How can a small protein grip the exposed edge of a β-strand? This site, on a bacterial transposase, presents backbone groups available for hydrogen bonding among a mixture of hydrophobic and charged side chains.

Target sequence: MIPVPGGVKVWLATGHTDMRKGFPGLSLMVQETLKRDPMCGHLFVFRGRGGGLIKVIWHDGQGACLFTKKLERGRFIWPSAADGTVVITPGQLGYLLEGIDWRMPQKTWRPTSVG

Starting 65-residue minibinder: GLYLLELIPNISFAEARRRSRRRVRFLYEMRRRERRRRGLRGPPRVRVRISRDADGDVVVEIEVN

Predicted starting complex, target first:
């Protein structure tokens, strides 16, 4: 799980983003498209057209940070809201990153040992 | 895999290396759990590179596979 200070929000862009963008390009999207301050300490999350690549940008008071995760197979479970962004909790981000269905309250057990 | 890129002004390489160890610990554990779920054997592979860019910022790159 990405270390996240208390009180930090996670802004998730619901559409697809050109993943050739690095921190400057994604930061510009935060400013111009999401109308937010990319330096505010909150996390901004983007996905690529294939759905298996995610980028998270933030500024942690010391520096600019860009986290990338690429799945070997499959896609991240992503919201489909038409308004362009969703605010999620750090816990939900953790579930999203691990491939758990974070949108539904269905996670109740660990896998059993029965094969 | 996982990749973390950080651009940090006004930091020494020694400080950046200490910061990177904390980041590596976190990313390594995240990747280790994912590899176990997928049935992959062996520990994750970690690569860390610390350099300085044209603007003078320390660049920390961490890749975990």
């Amino acid at each position: 799980m990405i270390p996240v200070p208390g009180g930090v929000k996670v802004w998730l862009a619901t559409g697809h983003t050109d993943m050739r963008k690095g921190f400057p390009g994604l930061s510009l999207m935060v400013q111009e498209t999401l109308k937010r301050d990319p330096m505010c300490g909150h996390l901004f999350v983007f996905r690529g057209r294939g759905g298996g690549l995610i980028k998270v940008i933030w500024h942690d008071g010391q520096g600019a940070c860009l986290f990338t995760k690429k799945l070997e197979r499959g896609r991240f479970i992503w919201p489909s809201a038409a308004d362009g962004t969703v605010v999620i909790t750090p816990g939900q981000l953790g579930y999203l990153l691990e491939g758990i269905d974070w949108r539904m309250p269905q996670k109740t057990w660990r896998p059993t040992s029965v094969g | 895999g996982l990749y973390l890129l950080e651009l940090i002004p006004n930091i020494s390489f020694a400080e950046a290396r200490r910061r990177s160890r904390r980041r590596v610990r976190f990313l390594y554990e995240m990747r280790r759990r994912e590899r176990r779920r997928r049935g992959l054997r062996g520990p994750p592979r970690v690569r860390v590179r610390i350099s300085r860019d044209a603007d003078g910022d320390v660049v920390v790159e961490i890749e975990v596979n």

The binder's first strand pairs with the target strand running from A64 to K70, and its first helix lies alongside. All structures and binding effects here are calculated, and would have to be confirmed in the laboratory. Every mutation is in the binder, and each mutant is built on and compared with the reference, the best design so far.

## Position 19

Q: What does R19E do?

A: Predicted affinity falls sharply. In the binder helix, R19 forms a salt bridge with target D60 and a hydrogen bond to Q62. The mutant cannot be placed reliably, plausibly because glutamate loses that bridge and repels D60.

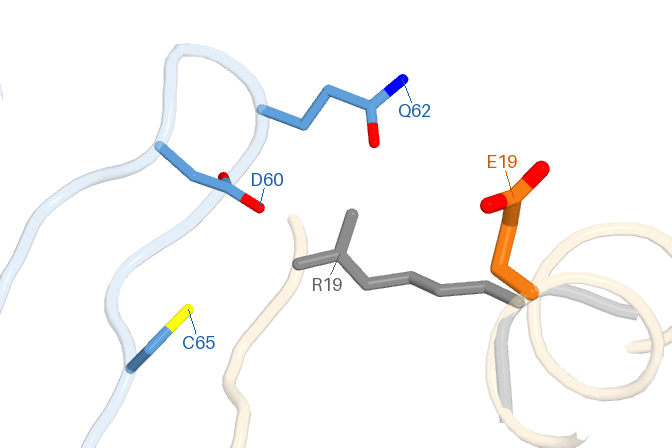
R19E overlaid on the reference pose near target D60, Q62 and C65, with the old side chain gray, the new orange and target residues blue. Throughout, dashed lines are the polar contacts of just the one model drawn; some don't hold up in repeat predictions, and the text doesn't count them.

## Position 2

Q: How does L2F fare?

A: It is superior by the score and becomes the reference. Both side chains rest against target F67 and K69, while binder M30 loses contact with target M1. The aromatic ring may suit this strand surface, but the contacts show no clear reason for the gain.

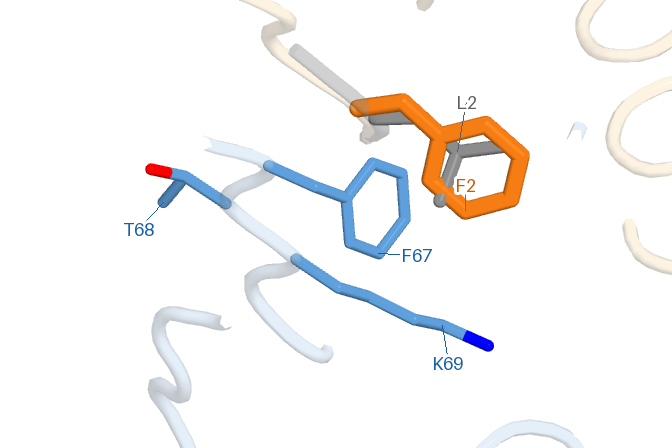
L2F beside target F67, T68 and K69.

## Position 1

Q: What follows from G1N?

A: The modelled interface deteriorates. Asparagine, at the start of the strand, keeps glycine's backbone hydrogen bond with target K70, so the contacts leave the loss unexplained.

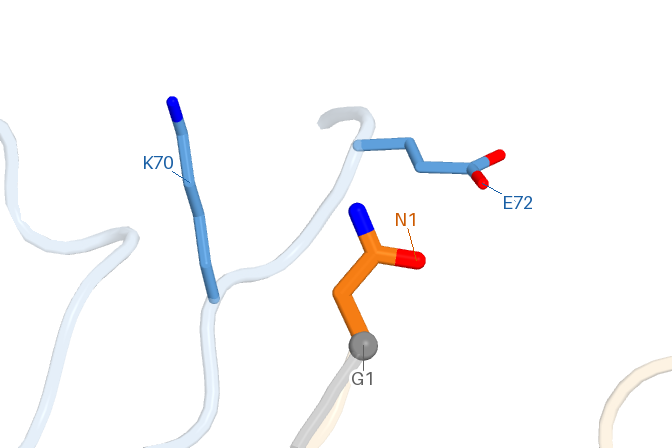
G1N near target K70 and E72.

## Positions 31, 37 and 40

Q: What does R31Y+R37M+L40F do?

A: It is predicted to destabilize the complex greatly, leaving the binding geometry uncertain. The helix loses the arginines that pair with target E72 and E98, whereas binder loop residue L40 has no steady contact to lose. Lost charge pairing may matter, but no mutation is isolated.

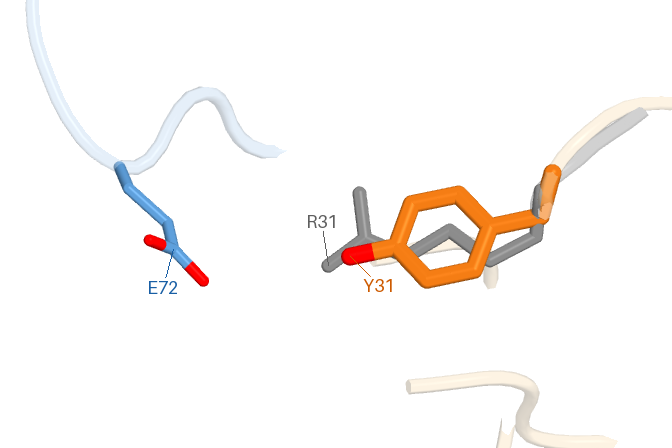
R31Y beside target E72.

## Position 3

Q: How does Y3D compare?

A: It is far inferior by the score, with no dependable placement. Binder Y3 lies against target T68 and hydrogen-bonds to it through the backbone. Aspartate offers less packing surface and generally suits strands poorly, which may weaken that pairing.

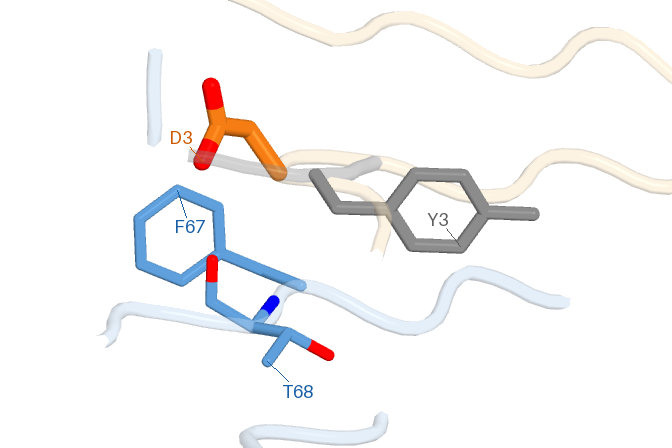
Y3D overlaid on the reference pose near target F67 and T68.

## Position 19 again

Q: What happens with R19Y?

A: Predicted affinity falls steeply, and no clear binding mode emerges. Tyrosine cannot replace the salt bridge to target D60, suggesting that losing arginine is costly even without charge reversal.

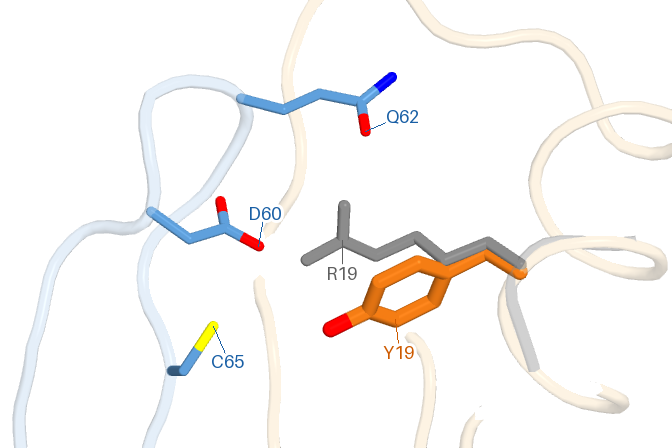
R19Y overlaid on the reference pose near target D60, Q62 and C65.

## Positions 9, 30 and 37

Q: How does P9M+M30Y+R37F fare?

A: The modelled interface deteriorates badly, and its geometry is unresolved. In the reference, binder loop residue P9 grazes target Q62 and G63, binder M30 touches target F67, and binder R37 pairs with target E98. A looser loop, crowding or the lost salt bridge could each contribute.

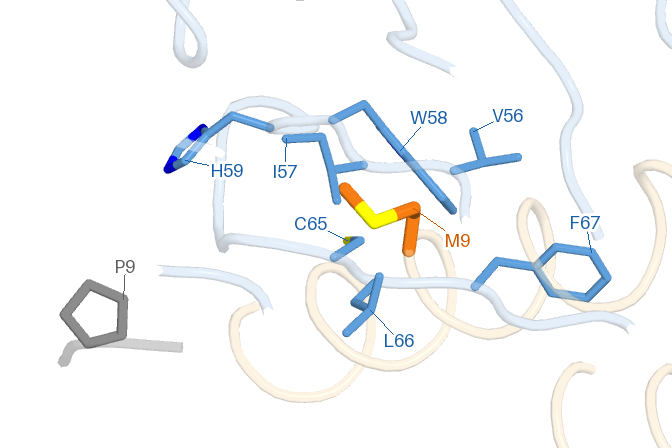
P9M overlaid on the reference pose, with target residues including W58, C65 and F67.

## Position 5

Q: What is the effect of L5I?

A: It is predicted to destabilize the complex severely, and its placement is unreliable. In the binder strand, L5 rests on target L66 and shares a backbone hydrogen bond with it. Isoleucine is similarly hydrophobic, so its branching close to the backbone may be the problem.

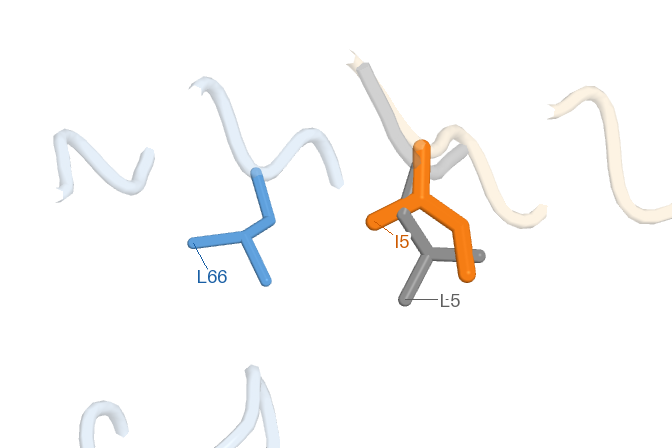
L5I beside target L66.

## Position 31

Q: What does R31K do?

A: Predicted affinity is about level, and the reference stays. Lysine makes no steady contact in place of arginine's salt bridge from the helix to target E72, so that bridge appears dispensable.

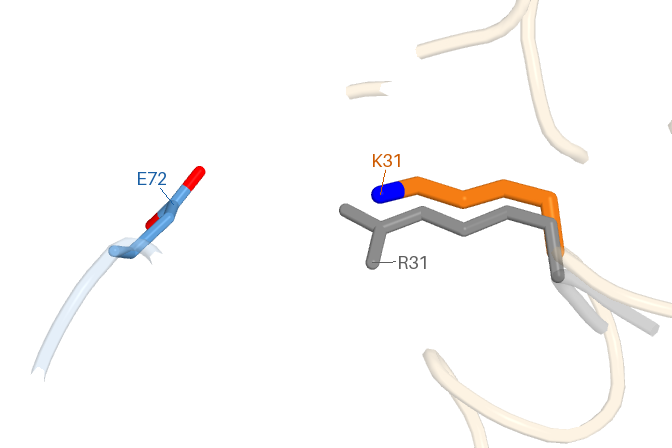
R31K near target E72.

## Position 27

Q: How does L27I compare?

A: It is far inferior by the score, with no trustworthy bound arrangement. Binder L27 reaches from the helix to target M1 and F67. Isoleucine has a different shape and favors helices less, either of which could upset this hydrophobic fit.

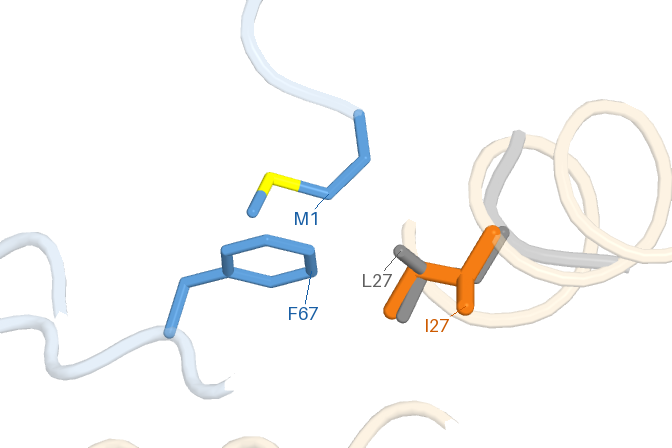
L27I overlaid on the reference pose near target M1 and F67.

## Position 4

Q: What follows from L4M?

A: Predicted affinity falls. Binder strand residue L4 sits against target F67, whereas the mutant's contacts cannot be assigned with confidence. The more flexible methionine may fit that ring less snugly.

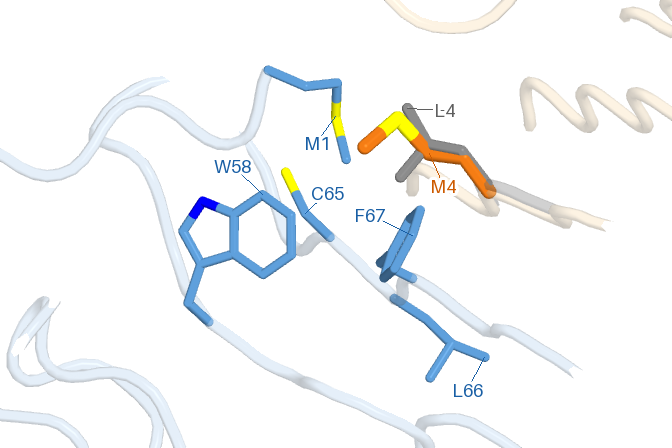
L4M among target M1, W58, C65, L66 and F67.

## Position 27 again

Q: What happens with L27Q?

A: The modelled interface deteriorates greatly, leaving the binder's position in doubt. Glutamine puts a polar amide where leucine meets the nonpolar side chains of target M1 and F67. Together with L27I, this suggests that both shape and hydrophobicity matter here.

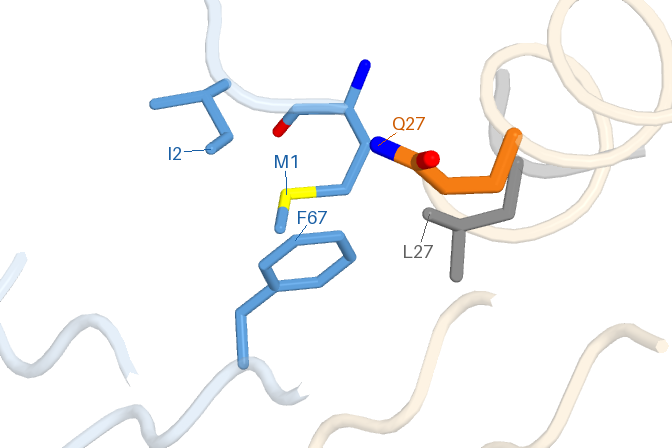
L27Q overlaid on the reference pose near target M1, I2 and F67.

## Position 5 again

Q: How does L5W fare?

A: Predicted affinity rises sharply, and this mutant becomes the reference. Tryptophan keeps the packing and backbone hydrogen bond with target L66, and also reaches target F23 and A64. Its broad ring probably covers hydrophobic surface that neither leucine nor isoleucine can span. Elsewhere, binder M30 regains contact with target M1, while binder F26 stops packing against it.

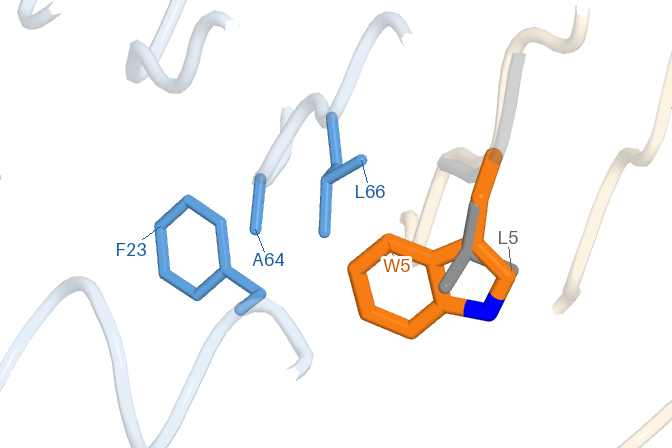
L5W beside target F23, A64 and L66.

## Positions 2, 5 and 6

Q: What does F2I+W5N+E6Q do?

A: It is predicted to destabilize the complex greatly. Along the binder strand, I2 still touches target F67 and K69, and Q6 replaces a like-charge approach to target D60 with a hydrogen bond. N5 keeps only the backbone bond to target L66. Binder R19 also loses its salt bridge, binder I8 leaves target Q62, and binder F26 shifts its packing from target P3 to M1. Losing tryptophan's hydrophobic contacts is a likely cause, though the mutations are not separated.

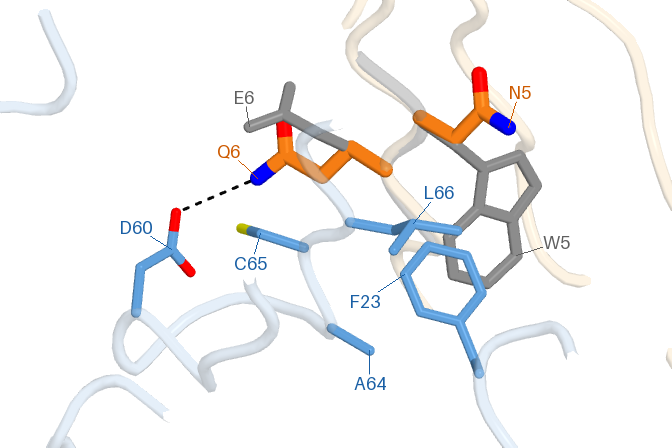
W5N+E6Q near target F23, D60, A64, C65 and L66.

## Position 6

Q: How does E6I compare?

A: It is inferior by the score. Binder E6 lies against target C65 and near the similarly charged D60. Isoleucine removes that charge but only brushes target A64 and C65. Binder R19 again loses its bridge to D60, and binder I8 its contact with target Q62. Since both replacements of E6 coincide with these losses, glutamate may help position its neighbors.

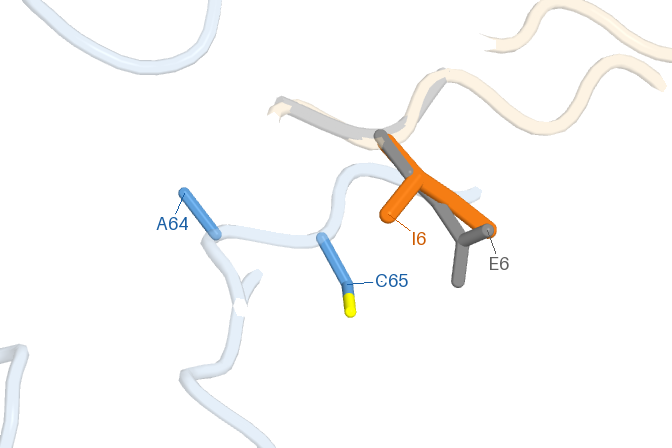
E6I beside target A64 and C65.

## Positions 2, 23 and 26

Q: What is the effect of F2I+R23N+F26W?

A: It is predicted to stabilize the complex and becomes the reference. In the helix, F26 touches target P3 and hydrogen-bonds to the M1 backbone, whereas W26 spreads across target M1, I2, P3 and F67. Binder I2 retains the contacts with target F67 and K69, and N23 gives up a salt bridge to target D60. Binder E34 and R37 now approach like charges, target E72 and K69 respectively. Wider packing may outweigh these electrostatic costs, but no single mutation can take the credit.

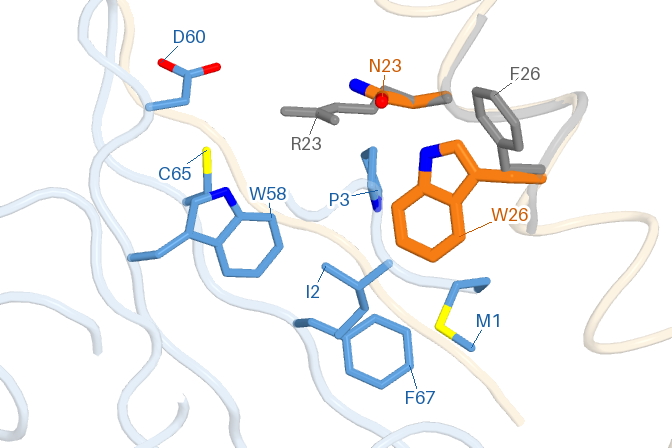
R23N+F26W with target residues including M1, I2, P3, D60 and F67.

## Position 19 revisited

Q: What does R19E do in this reference?

A: Predicted affinity again falls steeply, and the mutant has no reliable placement. The contacts of R19 with target D60 and Q62 appear to remain important even with both tryptophans present.

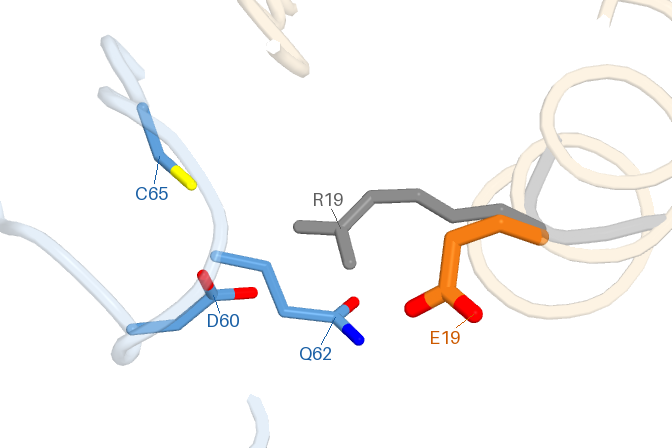
R19E overlaid on the updated reference pose near target D60, Q62 and C65.

## What this target wants

The best design carries L2I+L5W+R23N+F26W. It is far superior to the start by the score, and its interface is predicted with confidence.

Final sequence: GIYLWELIPNISFAEARRRSRRNVRWLYEMRRRERRRRGLRGPPRVRVRISRDADGDVVVEIEVN

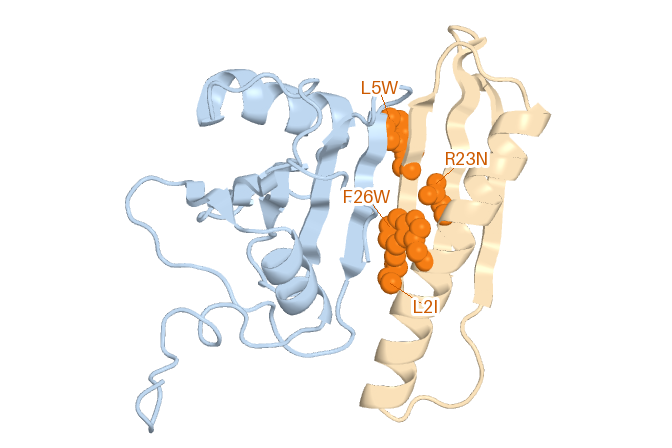
The whole final complex, with the target pale blue, the binder pale orange and side chains that differ from the start as orange spheres.

The predictions favor a binder strand that pairs with the target backbone through positions 1, 3, 5 and 7. They prefer glycine at 1, a hydrophobic residue at 2, tyrosine at 3 and leucine at 4. Tryptophan at 5, reaching target F23, A64 and L66, gives the largest predicted gain. In the helix, they favor arginine at 19 facing target D60 and Q62, leucine at 27 against target F67, and probably tryptophan at 26 over the target's N-terminus. The salt bridges from binder positions 23 and 31 seem expendable.

The predictions discourage replacing binder R19 or E6, putting polar residues at packing positions 3, 5 or 27, and treating isoleucine as interchangeable with leucine at 5 or 27. Binder R37, paired with target E98, may also be worth keeping, although it is only ever changed alongside other residues.